# Grease Beside Charge: Fitting a Nanobody to a UPF0033 Protein

The target is a UPF0033 domain-containing protein from Candidatus Bathyarchaeota archaeon. The binder is a nanobody, a single antibody domain that makes contact through three loops, CDR1 to CDR3. The chosen site poses a mixed chemical problem. Oily and aromatic side chains from a helix, a strand and the chain's start lie beside positively charged lysines. A good binder must cover the grease and also answer the charge.

No molecule here was made or assayed; the structures and the binding outcomes alike are computed.

Target sequence: MSIKFEKIGEGHFLLEILGYTCPYPTLYTVKTLSKLSSGDLLEVVTDSRPSCETIPQTVEKKGYKVLGVTQIGKALWKMTIKI

Starting nanobody: QVQLVESGGGLVQAGDSLRLSCAASGRTSSILNMAWFRQAPGKEREFVAAIEWIFEITYYADSVRGRFTISKDNAKNTVNLRMNSLKSEDTAIYYCAAGRFPLLDDYISESQFNYWGQGTQVTVSS

Here is the predicted structure of the unmutated complex.
Amino acid sequence: MSIKFEKIGEGHFLLEILGYTCPYPTLYTVKTLSKLSSGDLLEVVTDSRPSCETIPQTVEKKGYKVLGVTQIGKALWKMTIKI
Amino acid sequence: QVQLVESGGGLVQAGDSLRLSCAASGRTSSILNMAWFRQAPGKEREFVAAIEWIFEITYYADSVRGRFTISKDNAKNTVNLRMNSLKSEDTAIYYCAAGRFPLLDDYISESQFNYWGQGTQVTVSS
Repeated sequence: MSIKFEKIGEGHFLLEILGYTCPYPTLYTVKTLSKLSSGDLLEVVTDSRPSCETIPQTVEKKGYKVLGVTQIGKALWKMTIKI
Repeated sequence: QVQLVESGGGLVQAGDSLRLSCAASGRTSSILNMAWFRQAPGKEREFVAAIEWIFEITYYADSVRGRFTISKDNAKNTVNLRMNSLKSEDTAIYYCAAGRFPLLDDYISESQFNYWGQGTQVTVSS
């Protein structure tokens, strides 16, 4: 189990959430978005398949825009969120 | 396993300041928060302060807010509790704790923490 957060470019951040089950990936993603500025991009990487549905639904309900959800490996998904 | 070792306890007079430290060792990569709890004689252990590891968000019990400051040392997997304006009511054994799960609301309880230190005594005389 691990959570990592890092800047990967100007206004561009990576949140990696591995080994957690629902609802932790979604809740921590929302917490992270609240710490970022308008115009920032957040890439969320998780190994939680249910979170591929719940993160987009939850963050769009809160007014953020999901630009994409892609599978980037075996049991690994990346979501890009615009603040 | 994570091991937690507290240091810095002692005997001080009311109004004094004291700094506690807690060093984490072992498999520390899973730690998302660290906290201080305390237990006075004859009382249940109570929350004092916590810090979230990634964004360094701090949480305080109402009884210590404004007097105590929790901080972390990024280089050492260490948290510190600076205790100012100490009162006799602050006399307790202070325990360091570390958790593997995010702190998701303002209510902080012992059950949220996976690892505990042995404690360090703080005694505040009048």

Residues are numbered sequentially along each chain. On the target, Tyr24, Leu27, Tyr28, Lys31, Thr32 and Lys35 sit on helices, Ile3, Lys4 and Phe5 on a strand, and Met1 and Tyr20 in loops. On the binder, CDR1 offers Leu32. CDR2 offers Glu52, Ile54, Phe55, Ile57 and Tyr59, and CDR3 offers Arg100 to Leu104. Each step below changes the incumbent, the best design so far.

## Step 1: Asn33Asp and Phe55Trp

In CDR1, Asn33 has no steady target contact. In CDR2, Phe55 lies against the target's Phe5, Tyr28, Thr32 and Lys35. What happens if Asn33 gains a negative charge and Phe55 becomes a larger aromatic?

Prediction: affinity is much lower, and the incumbent stays. The model finds no settled placement for either new side chain. Tryptophan's extra bulk may not suit the space phenylalanine fills, but the two changes are not separated.

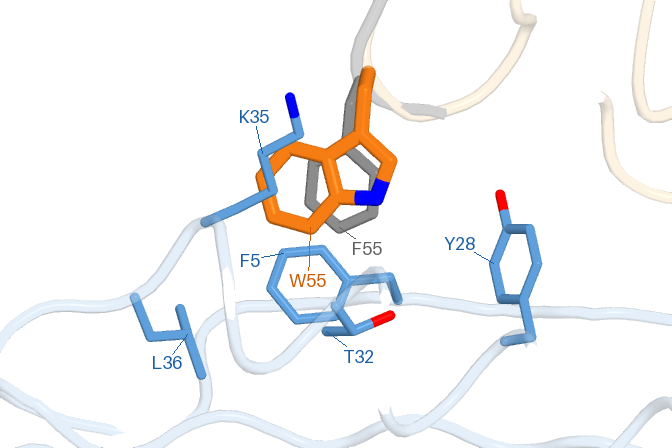
Phe55Trp, with the old side chain gray, the new one orange and the target's residues, including Phe5, Tyr28, Thr32 and Lys35, blue. Throughout, dashed lines are the polar contacts of just the one model drawn; the description keeps to bonds found in a majority of the models.

## Step 2: Glu52Trp and Phe55Arg

Glu52 in CDR2 hydrogen-bonds to the target's Tyr28, while Phe55 covers its patch of Phe5, Tyr28, Thr32 and Lys35. Can a large aromatic at 52 and a positive charge at 55 do these jobs?

Prediction: the pair binds far more weakly, so neither change is kept. Both positions lose a reliable modelled placement. One likely problem is that Arg55 brings positive charge toward a patch that already holds Lys35.

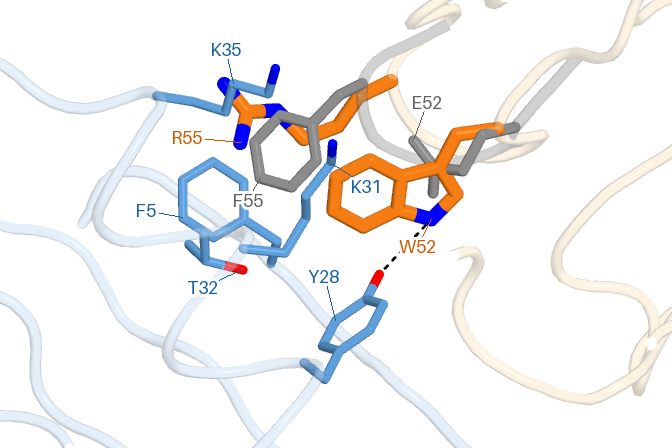
Phe55Arg and Glu52Trp, near the target's Phe5, Tyr28, Lys31, Thr32 and Lys35.

## Step 3: Leu32Phe and Phe55Trp

Leu32 in CDR1 contacts the target's Ile3 and Tyr20. Phe55 again starts from its contacts with Phe5, Tyr28, Thr32 and Lys35. Does more aromatic surface at both positions help?

Prediction: this design is inferior by a wide margin, and the incumbent stands. No dependable pose emerges for either residue. Both replacements are bulkier, so crowding is a reasonable guess, though the step cannot say which one matters more.

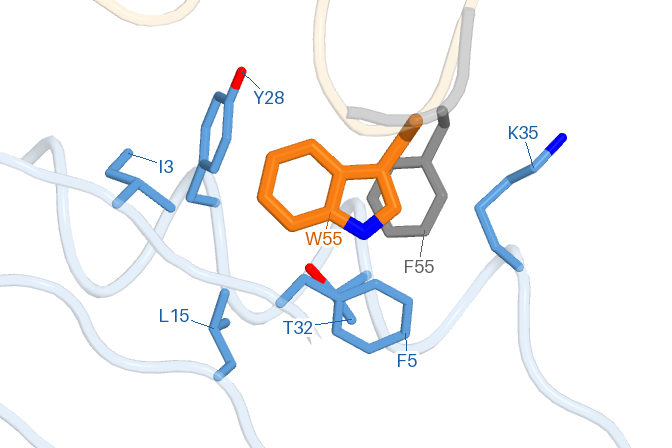
Phe55Trp, near the target's Ile3, Phe5, Tyr28, Thr32 and Lys35.

## Step 4: Arg100Thr and Phe101Lys

These neighbors are in CDR3. Arg100 contacts the target's Met1, and its backbone hydrogen-bonds to Tyr20. Phe101 lies against Met1, Tyr20 and Tyr24. What if the first becomes small and polar and the second long and charged?

Prediction: the pair is expected to hurt badly, and both changes are dropped. Neither side chain is placed with confidence, so the contacts give no clear reason and no way to divide the blame.

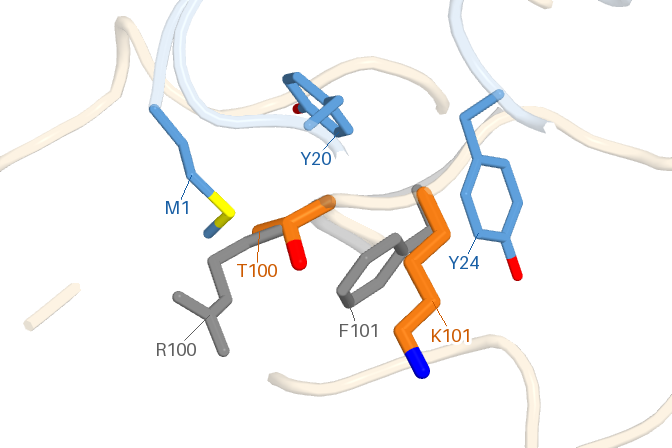
Phe101Lys and Arg100Thr, near the target's Met1, Tyr20 and Tyr24.

## Step 5: Tyr59His

Tyr59, in CDR2, hydrogen-bonds to the target's Lys31. Histidine is smaller, and still polar and aromatic. Is the exchange worthwhile?

Prediction: binding is tighter, and His59 joins the incumbent. The new residue has no steady target contact of its own. Instead, the binder's Glu52 gives up its hydrogen bond to Tyr28 and forms a salt bridge with Lys31. That pairing of opposite charges probably contributes to the gain.

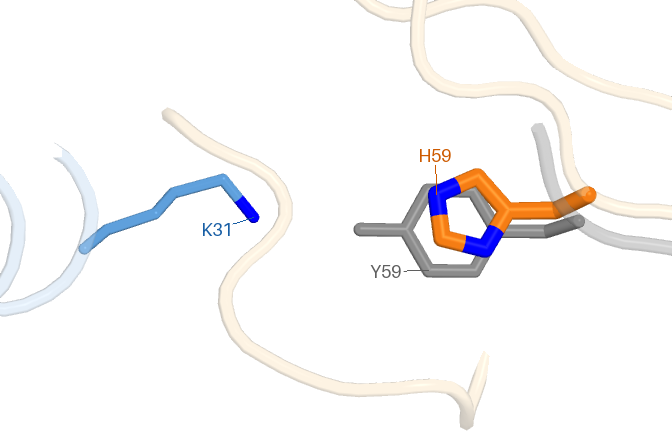
Tyr59His, near the target's Lys31.

## Step 6: Ile57Asp and Phe101Arg

Ile57 in CDR2 rests against the target's Lys35. Phe101 in CDR3 contacts Met1, Tyr20 and Tyr24. How does the interface respond when one oily residue turns negative and the other positive?

Prediction: affinity is higher, and both changes are carried forward. Asp57 forms salt bridges with Lys31 and Lys35, a natural match of charge that may explain some of the benefit. Arg101 only grazes Tyr20 and Tyr24, and the backbone hydrogen bond from Leu103 to Lys31 disappears. The two changes arrive together, so neither can claim the improvement.

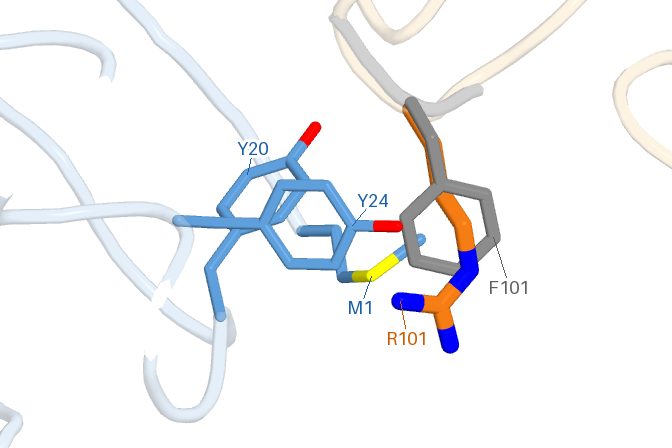
Phe101Arg, near the target's Met1, Tyr20 and Tyr24.

## Step 7: Phe55Trp and His59Tyr

Phe55 still covers the target's Phe5, Tyr28, Thr32 and Lys35, and His59 still lacks a steady contact. Does tryptophan at 55 fare differently when tyrosine returns at 59?

Prediction: the double change is much worse, and the incumbent keeps Phe55 and His59. This time Trp55 has a modelled place. It touches Tyr28, Lys31 and Lys35 and hydrogen-bonds to Thr32, but no longer contacts Phe5. Tyr59 only skims Lys31. Elsewhere Leu32 gains Tyr28, while Ile54 loses Tyr28 and Leu104 loses Tyr24. This mixed exchange does not explain so large a drop.

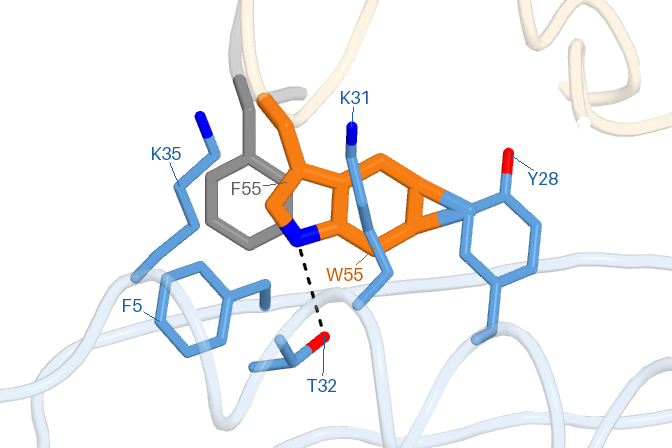
Phe55Trp, near the target's Phe5, Tyr28, Lys31, Thr32 and Lys35.

## Step 8: Arg100Val and Arg101Ile

Arg100 contacts the target's Met1 and gives a backbone hydrogen bond to Tyr20. Arg101 only brushes Tyr20 and Tyr24. What follows when both positive charges give way to compact, oily side chains?

Prediction: the new design is superior by the score, and both changes are kept. Val100 preserves the contact with Met1 and the backbone hydrogen bond to Tyr20. Ile101 settles against Tyr24, and Leu32 now contacts Tyr20. Oily side chains plausibly suit this oily, aromatic area better, although the pair is not separated.

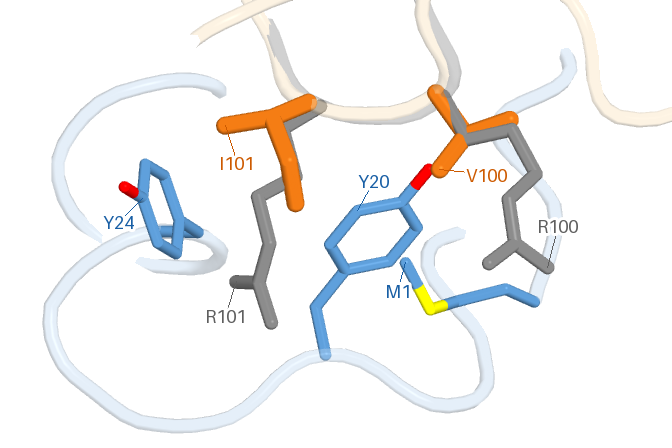
Arg100Val and Arg101Ile, near the target's Met1, Tyr20 and Tyr24.

## Step 9: Asp57Pro and Val100Leu

Asp57 holds salt bridges with the target's Lys31 and Lys35. Val100 touches Met1, and its backbone bonds to Tyr20. Can proline replace the acid while leucine adds a little bulk in CDR3?

Prediction: affinity is much lower, and the incumbent is unchanged. Neither replacement has a trustworthy position in the model. Proline has no charge with which to answer the lysines, a likely cost, but the effect of Leu100 remains unknown.

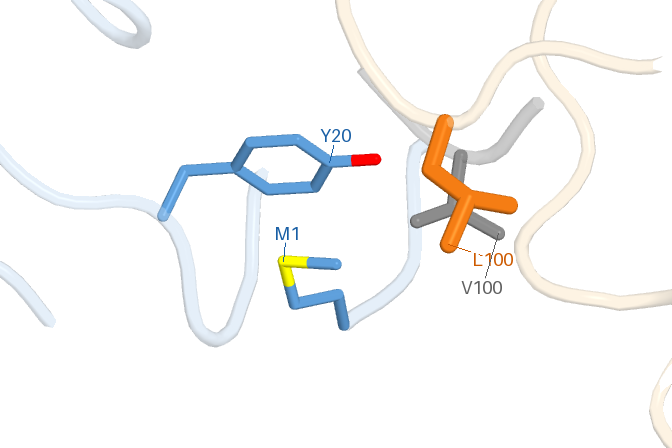
Val100Leu, near the target's Met1 and Tyr20.

## Step 10: Leu32Tyr and Asp57Phe

Leu32 contacts the target's Ile3 and Tyr20, and Asp57 pairs with Lys31 and Lys35. Would two aromatic side chains serve better?

Prediction: they are expected to do great harm, so the incumbent survives intact. The model cannot place either one firmly. Phe57, like proline before it, lacks the negative charge that pairs with the lysines; how much Tyr32 adds to the loss is unclear.

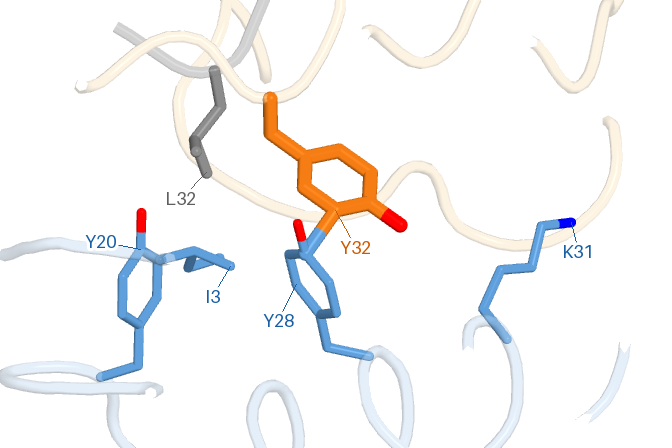
Leu32Tyr, near the target's Ile3, Tyr20, Tyr28 and Lys31.

## Step 11: Leu32Phe

Here Leu32, resting on the target's Ile3 and Tyr20, changes alone. Is phenylalanine an acceptable substitute?

Prediction: binding is far weaker, and Leu32 stays. Phe32 keeps Ile3 but exchanges Tyr20 for Tyr28, while Glu52 gains a hydrogen bond to Tyr28. Phenylalanine's greater size may disturb the fit, yet these contacts alone do not account for the scale of the loss.

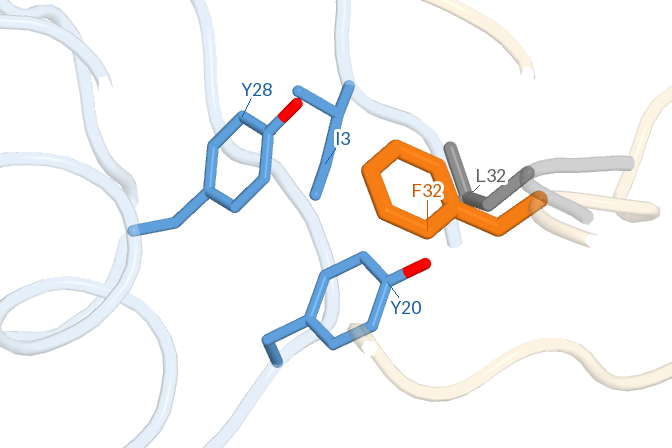
Leu32Phe, near the target's Ile3, Tyr20 and Tyr28.

## Step 12: Phe55Ile and Leu103Phe

Phe55 covers the target's Phe5, Tyr28, Thr32 and Lys35; Leu103 in CDR3 barely reaches Lys31. What if the aromatic ring is removed from 55 and one is added at 103?

Prediction: the result is strongly inferior, and neither change is adopted. Both residues lack a confident placement. Ile55 is still oily but has no ring, which may leave the patch less well covered; Phe103 could also be at fault.

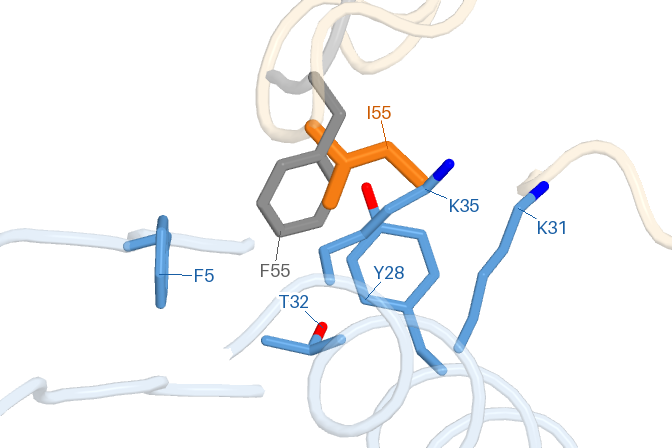
Phe55Ile, near the target's Phe5, Tyr28, Lys31, Thr32 and Lys35.

## Step 13: Leu32Trp and Ile54Met

Leu32 contacts the target's Ile3 and Tyr20. Ile54 in CDR2 contacts Ile3, Phe5 and Tyr28. Can a very large aromatic and a flexible oily chain take over?

Prediction: binding is severely impaired, and the incumbent remains. The binder shifts on the target. Trp32 meets Ile3, Tyr28 and Lys31, while Met54 meets Ile3, Lys4 and Phe5. New contacts form around CDR3, but Phe55 loses Tyr28, Asp57 loses its salt bridge with Lys31, and Val100 loses Met1. Tryptophan's bulk may drive the shift, though the step does not isolate it.

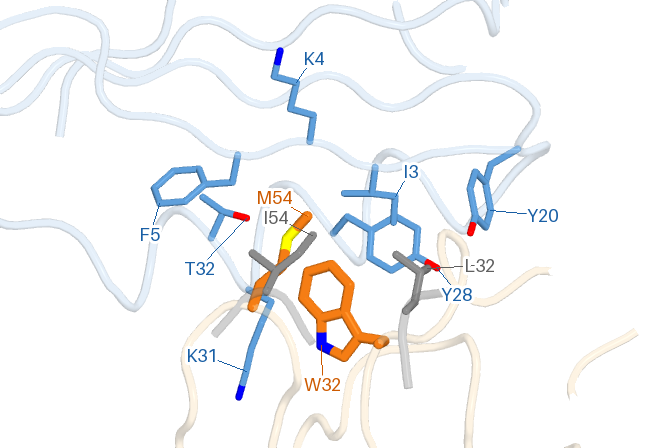
Ile54Met and Leu32Trp, near the target's Ile3, Phe5, Tyr20, Tyr28 and Lys31.

## Step 14: Phe55Val

Phe55, still against the target's Phe5, Tyr28, Thr32 and Lys35, now changes by itself. Is a small oily side chain enough?

Prediction: no; affinity falls heavily, and Phe55 is retained. Val55 has no secure modelled position. It is smaller and has no aromatic ring, so it probably covers less of the patch.

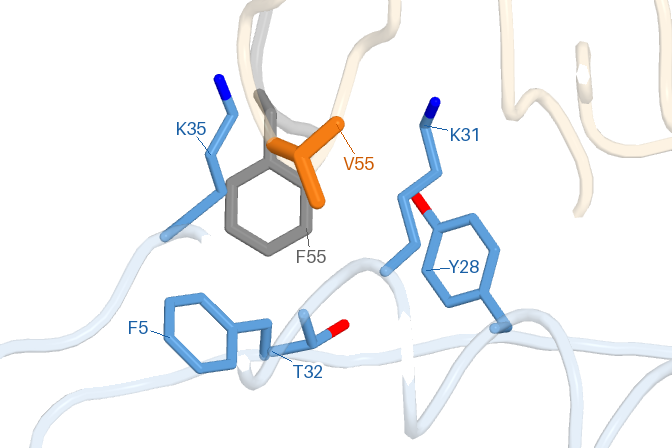
Phe55Val, near the target's Phe5, Tyr28, Lys31, Thr32 and Lys35.

## Step 15: Ser30Thr and Glu52Asn

Ser30 in CDR1 lightly touches the target's Met1 and Tyr20. Glu52 holds its salt bridge with Lys31. What does a slightly larger Ser30 do alongside a neutral residue at 52?

Prediction: the combination binds much more weakly, leaving the incumbent as it was. Neither new residue is placed reliably. Asparagine carries no charge and cannot form the salt bridge, a likely part of the cost, but Thr30 is not ruled out.

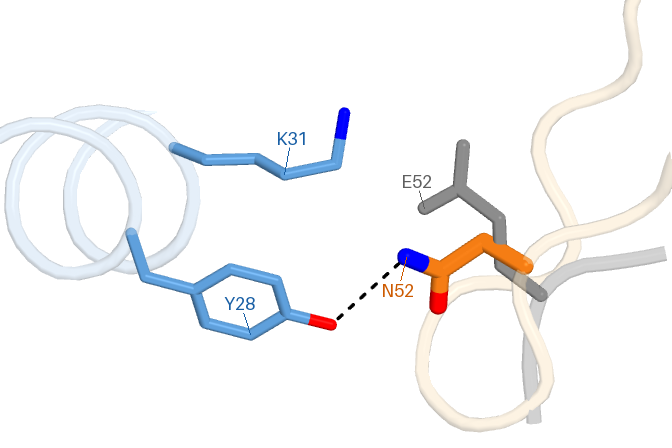
Glu52Asn, near the target's Tyr28 and Lys31.

## Step 16: Ile54Met and Leu103Trp

Ile54 contacts the target's Ile3, Phe5 and Tyr28, and Leu103 only grazes Lys31. Does methionine at 54 work with tryptophan at 103?

Prediction: the pair is far inferior, and both changes are rejected. Met54 trades Tyr28 for Lys4, and Trp103 still only grazes Lys31. Glu52 swaps its salt bridge with Lys31 for a hydrogen bond to Tyr28. Losing that charge pairing may matter, but the cause cannot be assigned to one change.

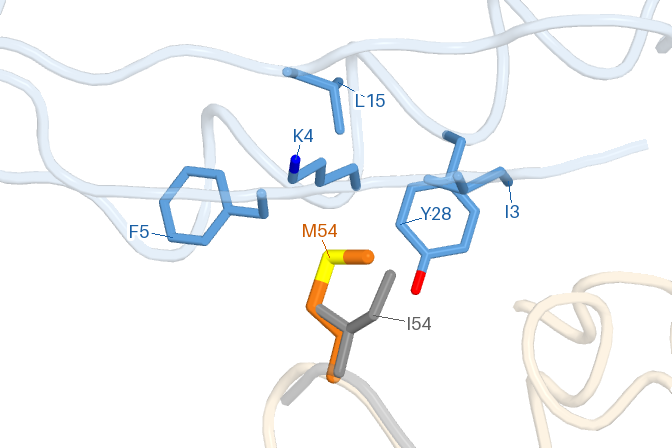
Ile54Met, near the target's Ile3, Phe5 and Tyr28.

## The final design

The best design is the one reached at Step 8. It carries Ile57Asp, Tyr59His, Arg100Val and Phe101Ile, and its predicted affinity is far higher than the starting nanobody's.

Final nanobody: QVQLVESGGGLVQAGDSLRLSCAASGRTSSILNMAWFRQAPGKEREFVAAIEWIFEDTHYADSVRGRFTISKDNAKNTVNLRMNSLKSEDTAIYYCAAGVIPLLDDYISESQFNYWGQGTQVTVSS

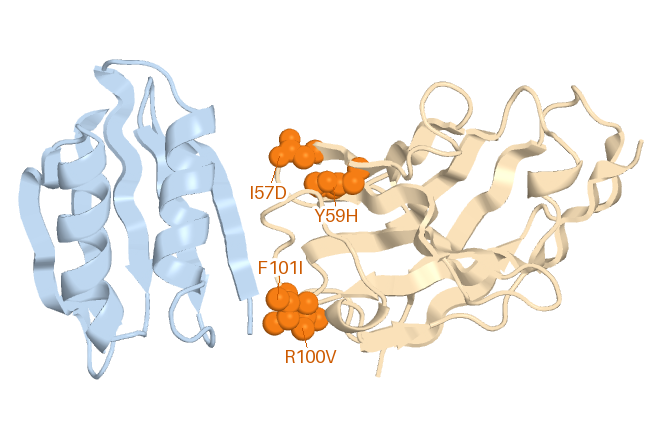
The whole final complex, with the target pale blue, the binder pale orange and the side chains that differ from the start shown as orange spheres.

## What this target wants from a binder

The predictions favor an oily core with acids at its charged edge. Phe55 is central: valine alone is much worse, and tryptophan, arginine and isoleucine also fail, though only in combinations. Leu32 is similarly demanding. Phenylalanine alone costs much predicted affinity, and tyrosine and tryptophan do no better in pairs. Ile54 bridges Ile3, Phe5 and Tyr28; methionine appears only in losing pairs, so the case for isoleucine is tentative.

Near Lys31 and Lys35, negative side chains look suitable. Glu52 and Asp57 form salt bridges in the final model, and their uncharged replacements all sit in losing pairs. Histidine at 59 is favored over tyrosine on its own evidence, even without a steady contact.

In CDR3, Val100 and Ile101 suit the area around Met1, Tyr20 and Tyr24, while Pro102 and Leu104 add oily contacts and are never varied. Position 101 is not simply closed to charge, since arginine appears in one improved pair and lysine in a losing one. The predictions advise against trimming Phe55, enlarging Leu32 or giving up the acids that face the lysines.